# A minibinder against a SpoOB alpha-helical domain-containing protein

Our target is the SpoOB alpha-helical domain-containing protein from Mammaliicoccus.

Target sequence: MNNLDVYLKSRHDFVNQFQLLYTYKQLGKDDEVNSLLDELYNNLKQEQLFLNAPCRKFVQEVFEHKISTSGSKWTFEIECSYDEYYQKNLELSDSVMLDIYQTLKSVIKEQCDDIQLGLRLTVEKEFVILNIFLNEMNLNDEQLKIMFSEYNVEILSEDDNDKEIEFFININELEV

Starting binder sequence: GYYQREMREYYRRNPNGTYNEYYKYFRDFFYRQTPEYRNSREGRDSREYRELRREFLEDYREFIEEYLDRR

Co-folded model of the target and the binder:
């Protein structure tokens, strides 16, 4: 996807969000206006934190995927208890997280365009945890376990349509 | 914390495990202790569950430092 395509897609999404906000304002729906503003602000803040994360290849892959899909409800979260390990541990885990995400893309590539995806990074002193939230997708738990068999993975299923996949990444195993 | 006793007892029985083997065992224990939260996104996003998960991760970090880093 070239720079013009990225710009046009982002502009279209931005315009749609503002049109909804303006419509609620014109209808006098003050509670809906306030709720949508809070949601948009929080989502933009979390997205900015994720975009600036030091796991640069992983972040790039995630956002190129987001831009290439019609999905609109992506969420991002970073939890870090130790500021001094944030830079190092996300840099060290970048390649592993990229590989995990590319593997996941191969599974969801065959799904519809309306993808609801959530990502949470938990950064600790000696490990990183990546949680991937998949909504409105019918994915088989056994196939996921086989696909990710080389990783320390756990699949948390709420029902057939909602999955949470958790990857434990031991920093000590990544660099000498 | 709350999970340290289980971690210590498991290490005593299995002192030669890998980091990943210990995490997998302790994570399974944590999930068995928190069944009411894990079956929904709302449960896993709750303040109570996040505090329990943080406590578990803190206990595991201490386990690494006390037992695994010293090997």
């Amino acid at each position: 996807m070239n720079n013009l395509d990225v710009y046009l897609k982002s502009r279209h999404d931005f315009v749609n969000q503002f049109q909804l906000l303006y419509t609620y304002k014109q209808l006098g729906k003050d509670d809906e206006v306030n709720s949508l503003l809070d949601e948009l602000y929080n989502n933009l803040k979390q997205e900015q934190l994720f975009l600036n994360a030091p796991c640069r290849k992983f972040v790039q892959e995630v956002f190129e995927h987001k831009i290439s899909t019609s999905g609109s409800k992506w969420t991002f979260e970073i939890e870090c208890s130790y500021d001094e390990y944030y830079q190092k541990n996300l840099e060290l885990s970048d390649s592993v997280m990229l590989d995990i995400y590319q593997t996941l893309k191969s599974v969801i590539k065959e799904q519809c365009d309306d993808i609801q995806l959530g990502l949470r990074l938990t950064v600790e002193k000696e490990f990183v945890i990546l949680n991937i939230f998949l909504n409105e997708m019918n994915l088989n738990d056994e196939q996921l376990k086989i696909m990710f068999s080389e990783y320390n993975v756990e699949i948390l299923s709420e029902d057939d349509n909602d999955k949470e996949i958790e990857f434990f990444i031991n920093i000590n195993e990544l660099e000498v | 914390g709350y999970y340290q006793r289980e971690m210590r007892e498991y290490y005593r029985r299995n002192p030669n495990g890998t980091y990943n083997e210990y995490y997998k065992y302790f994570r399974d224990f944590f999930y068995r202790q928190t069944p009411e939260y894990r079956n929904s996104r709302e449960g896993r996003d709750s303040r109570e569950y996040r505090e329990l998960r943080r406590e578990f991760l803190e206990d595991y970090r201490e386990f690494i430092e006390e037992y695994l880093d010293r090997r």

Every structure and every effect on binding here is computed, and none is measured at the bench.

## Binder helices 2 and 4 along the target's strands

We begin in the binder's second helix with N20→S, which leaves predicted affinity about where it was. The asparagine hydrogen-bonds to target E173, while serine makes a backbone hydrogen bond with target N152 and touches F168. Elsewhere, binder R44 and E65 lose salt bridges. Gains and losses may cancel, and the starting design remains the running best.

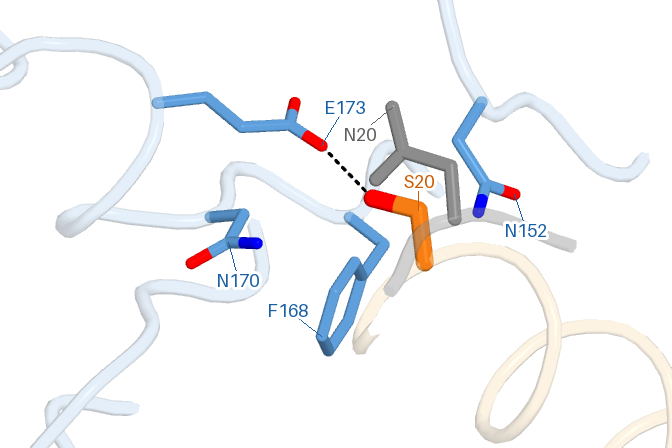
N20→S, with the old side chain in gray, the new one in orange, and target N152, F168, N170 and E173 in blue. Here and below, any dashes link polar atoms that lie close in one sampled model; the text goes by what most predictions agree on, which may be fewer bonds.

Now take Y23→H in helix 2 with R50→H in helix 4. This variant is predicted to bind worse. Binder Y23 hydrogen-bonds to target E166 and rests against F168, whereas binder R50 only grazes target E79. The mutated binder cannot be placed reliably, so we have no new contacts to read, and we cannot blame either histidine alone.

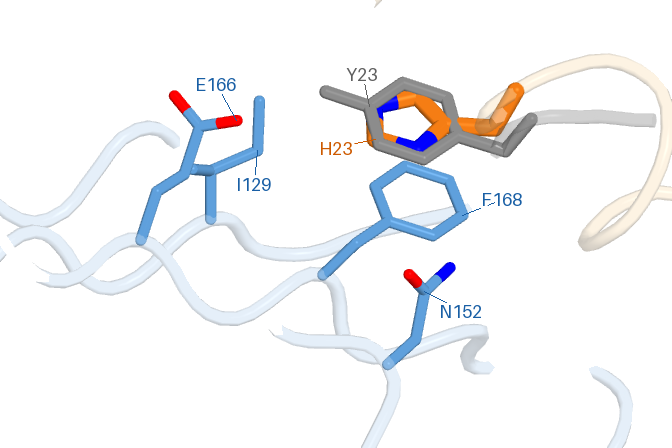
Y23→H beside target I129, N152, E166 and F168.

R53→T, in helix 4, is predicted to destabilize the complex severely. The arginine forms a salt bridge with target E79 and a hydrogen bond with T122, despite lying near the target's positive R120. With threonine, the binding geometry is uncertain. Plausibly, this short, neutral side chain cannot reach the same partners.

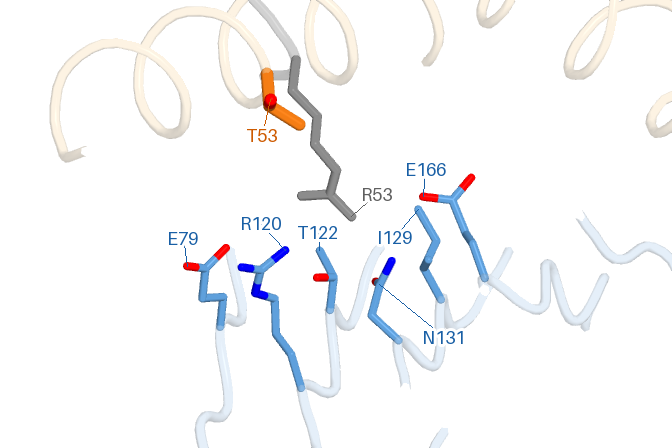
R53→T among target E79, R120, T122, I129, N131 and E166.

Back in helix 2, Y23→V ranks about level with the running best. Valine gives up the hydrogen bond to target E166 but still touches F168. Binder R27 also settles against that ring, losing its salt bridge to target E154. The tyrosine's hydrogen bond therefore looks dispensable in this setting, but with no gain, Y23 stays.

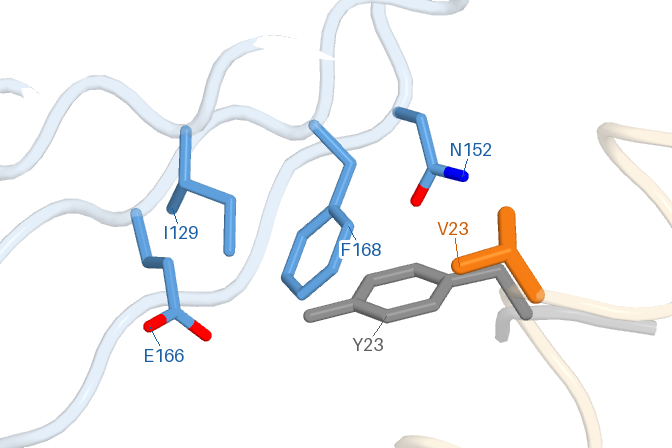
Y23→V with target I129, N152, E166 and F168.

One helical turn away comes Y19→L, and predicted affinity increases sharply. Tyrosine leans only on target N170, while leucine fits against E126, F168 and N170. The compact, branched side chain probably suits the nonpolar face of F168 better. The gain comes despite lost contacts at binder R44, L57 and R61, and we carry L19 forward in the new running best.

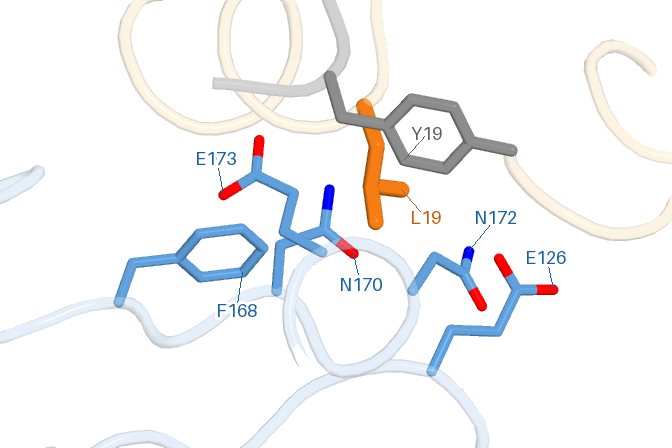
Y19→L near target E126, F168, N170, N172 and E173.

## Helix 3 and the binder's C-terminal end

What about R41→F, in helix 3? Predicted binding hardly changes. A hydrogen bond to target N135 gives way to ring contact with target F133. The polar and nonpolar interactions appear to be worth about the same, and the running best keeps its arginine.

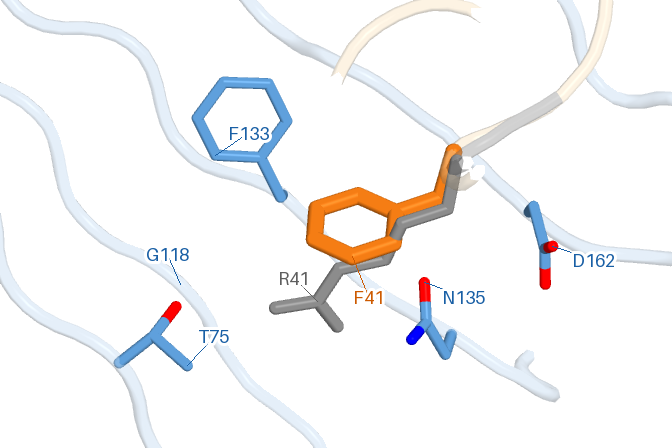
R41→F among target T75, G118, F133, N135 and D162.

The next variant combines N39→S, in a binder loop, with D69→S in helix 4, and it ranks lower. Position 39 has no lasting contact with the target in either form. Serine at 69 removes a negative charge near target E126, and binder R38 gains a salt bridge to target E164. Both changes sound helpful, so the contacts do not explain this result.

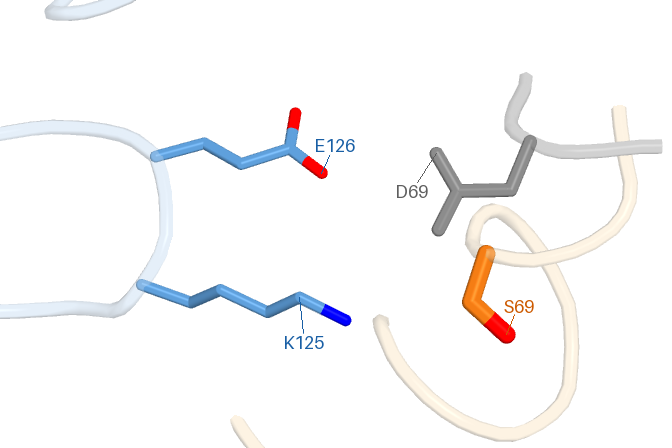
D69→S beside target K125 and E126.

With R61→F, also in helix 4, predicted affinity decreases. Arginine hydrogen-bonds to target S81, lies along Y82 and pairs with the charge of E124. Phenylalanine touches target Y82, Y85 and K125, but can make neither polar interaction, which may account for the cost. Salt bridges also change farther away, with binder R38 gaining one and R50 losing one.

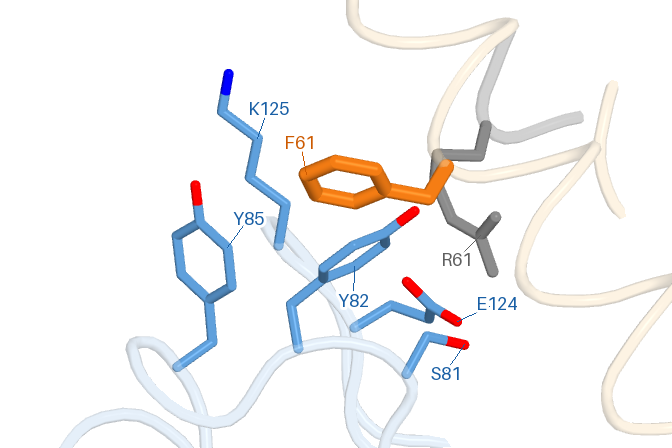
R61→F with target S81, Y82, Y85, E124 and K125.

## Around target F127 and F168

We return to helix 2 for Y23→M, which is predicted to bind far worse. In the running best, the tyrosine contacts target I129 and F168 and hydrogen-bonds to E166. Methionine keeps only F168, and the whole binder shifts: its L19 leaves target F168, its R27 changes partners, and its R41 lets go of target N135.

Remember that valine was tolerated here, so the missing hydrogen bond is unlikely to be the whole story. That variant did not yet carry L19, and the damage now may come from a shift that disturbs the leucine's fit.

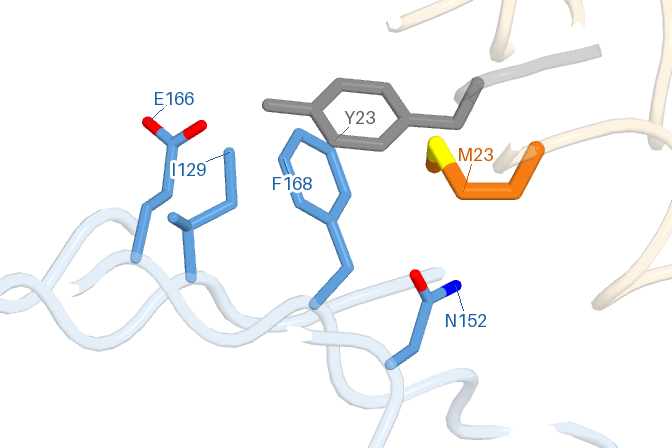
Y23→M near target I129, N152, E166 and F168.

Y60→F, in helix 4, is predicted to stabilize the complex. Both rings sit against target F127 and F168, so the contacts alone give no reason for the difference. One possibility is that tyrosine's hydroxyl gives up water in these nonpolar surroundings without finding a partner. F60 joins L19 in the running best.

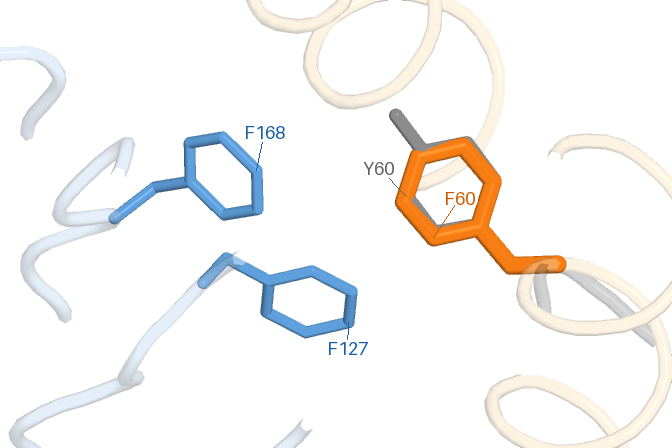
Y60→F beside target F127 and F168.

In the same helix, we pair L57→Q with F60→M, and the variant ranks lower. Position 57 only brushes the target, whether it holds leucine or glutamine. Methionine at 60 keeps target F127 but loses F168, and binder R41 and R44 lose contacts too. Removing the ring is a reasonable suspect, although we cannot separate its effect from the glutamine's.

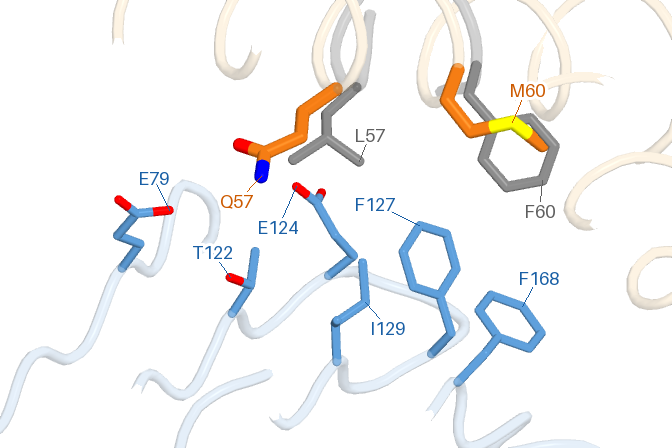
L57→Q and F60→M among target E79, T122, E124, F127, I129 and F168.

## The strands around target E77, F133 and F168

Next come N20→Y in helix 2 and D45→F in helix 3. Together, they are predicted to improve binding. At position 20, hydrogen bonds to target N170 and E173 give way to a ring lying against N152 and F168. At position 45, aspartate has no persistent partner, while phenylalanine spreads over target T75, E77, G118, L119 and F133.

Both rings plausibly bury more surface, but neither mutation is tested alone, so the credit belongs to the pair. Both enter the running best.

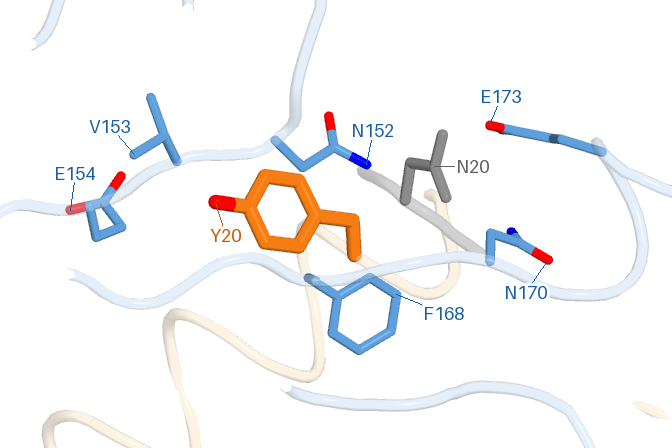
N20→Y with target N152, V153, E154, F168, N170 and E173.

Combine F45→I with D69→S, and predicted affinity holds steady. Isoleucine retains only target F133 from the ring's broad patch, and serine again removes the charge near target E126. Meanwhile, binder R41 gains contact with target F133 and N135, and binder R53 forms a salt bridge with target E79. These changes may compensate for the smaller side chain. Neither mutation is kept.

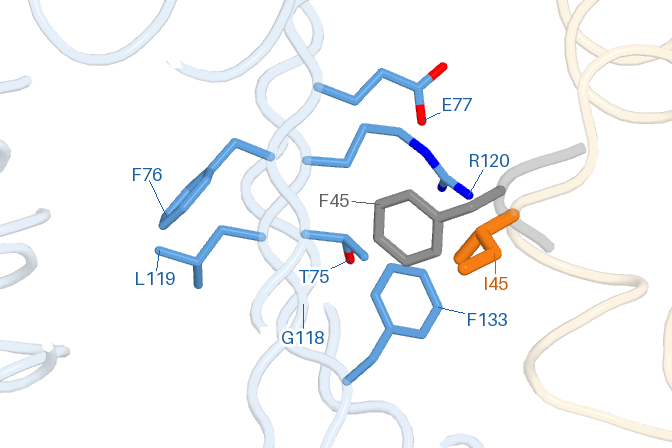
F45→I among target T75, E77, G118, L119 and F133.

R41→A makes no appreciable difference to the ranking. By now, this arginine hydrogen-bonds to the backbone of target K73, Q116 and L117, whereas alanine scarcely reaches target N135. Why should losing those bonds cost so little? The arginine changes partners from variant to variant, suggesting a mobile side chain with little net contribution. The running best is unchanged.

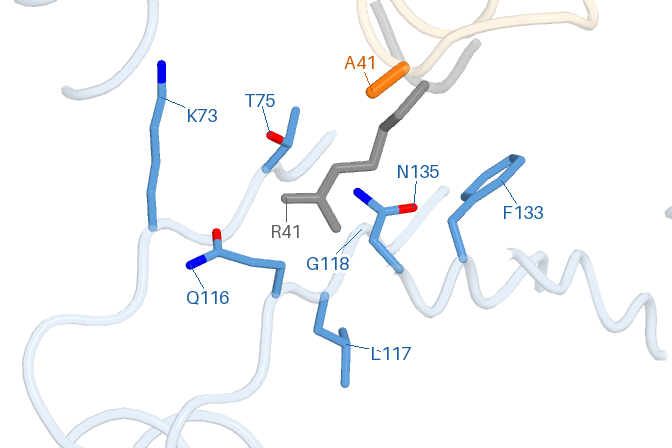
R41→A near target K73, Q116, L117, F133 and N135.

In helix 4, R50→Q is predicted to bind about as well as the running best. Arginine lies against target E77 and E79 and forms a salt bridge with the latter. Glutamine stays against E77 and hydrogen-bonds to it. A neutral polar group seems adequate at this acidic patch, though R50 is retained.

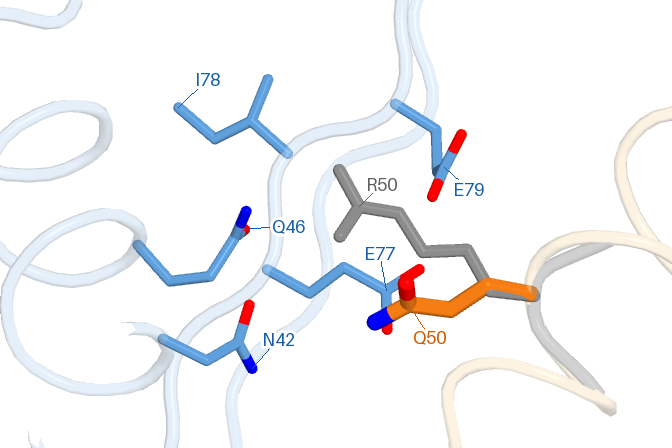
R50→Q with target N42, Q46, E77, I78 and E79.

## Helix 2 and the target loop from E124 to E126

Consider Y23→F together with R61→Y. The predicted stability of the complex is essentially the same. Phenylalanine preserves the contacts with target I129, E166 and F168, minus the hydrogen bond. Tyrosine at 61 touches target Y82 and K125, giving up the polar links to S81 and E124.

This qualifies our reading of R61→F, since those links can evidently be lost without a net penalty in some settings. The two mutations might also offset each other, and neither is carried forward.

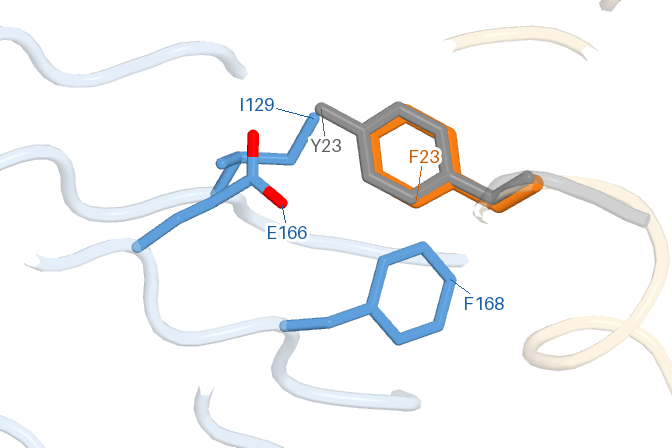
Y23→F beside target I129, E166 and F168.

L19→Y restores the starting residue in helix 2, and it is predicted to destabilize the complex. Leucine rests on target F168, while tyrosine touches E126 instead, and binder R50 loses its salt bridge to target E79. Leucine is thus preferred in two different backgrounds, and in both it reaches F168 where tyrosine does not.

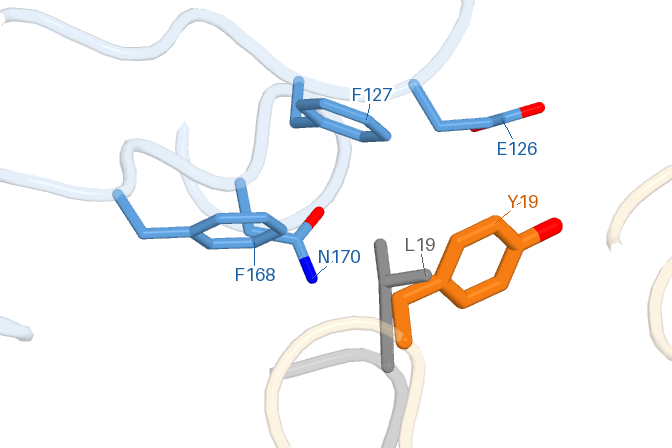
L19→Y near target E126, F127, F168 and N170.

## The whole interface

The best design overall carries Y19→L, N20→Y, D45→F and Y60→F. It ranks far higher than the start, and its interface is predicted with confidence.

Final binder sequence: GYYQREMREYYRRNPNGTLYEYYKYFRDFFYRQTPEYRNSREGRFSREYRELRREFLEDFREFIEEYLDRR

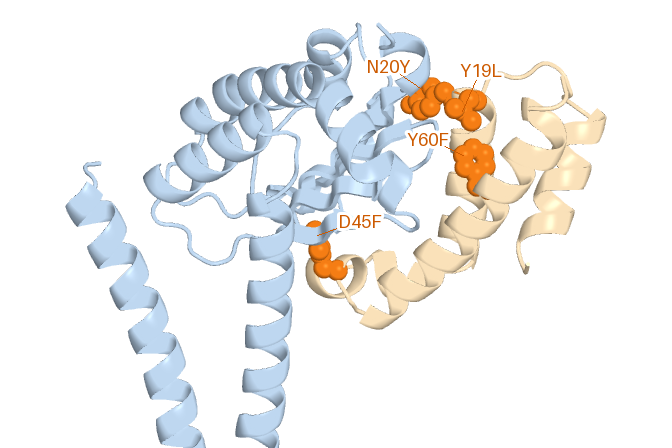
The final complex, with the target in pale blue, the binder in pale orange, and side chains that differ from the start as orange spheres.

So what does this target want from a binder? The predictions favor nonpolar cover over target F127 and F168. The clearest evidence is for leucine at binder position 19, followed by phenylalanine at 60. They also favor tyrosine at 20 and phenylalanine at 45, taken together, with the latter extending the interface across the strands near target F133. At binder position 23, tyrosine is the safe choice, although valine and phenylalanine are each tolerated in one setting.

Around that core, the predictions favor arginine at binder position 53, toward target E79 and T122, and arginine over phenylalanine at 61. Binder positions 41 and 50 appear more forgiving, despite their polar contacts.

The mutations to avoid, on these predictions, are methionine at 23 and threonine at 53 above all, then tyrosine at 19 and phenylalanine at 61. The pairs Y23→H with R50→H, N39→S with D69→S, and L57→Q with F60→M are also disfavored, though we cannot say which member of each pair carries the cost.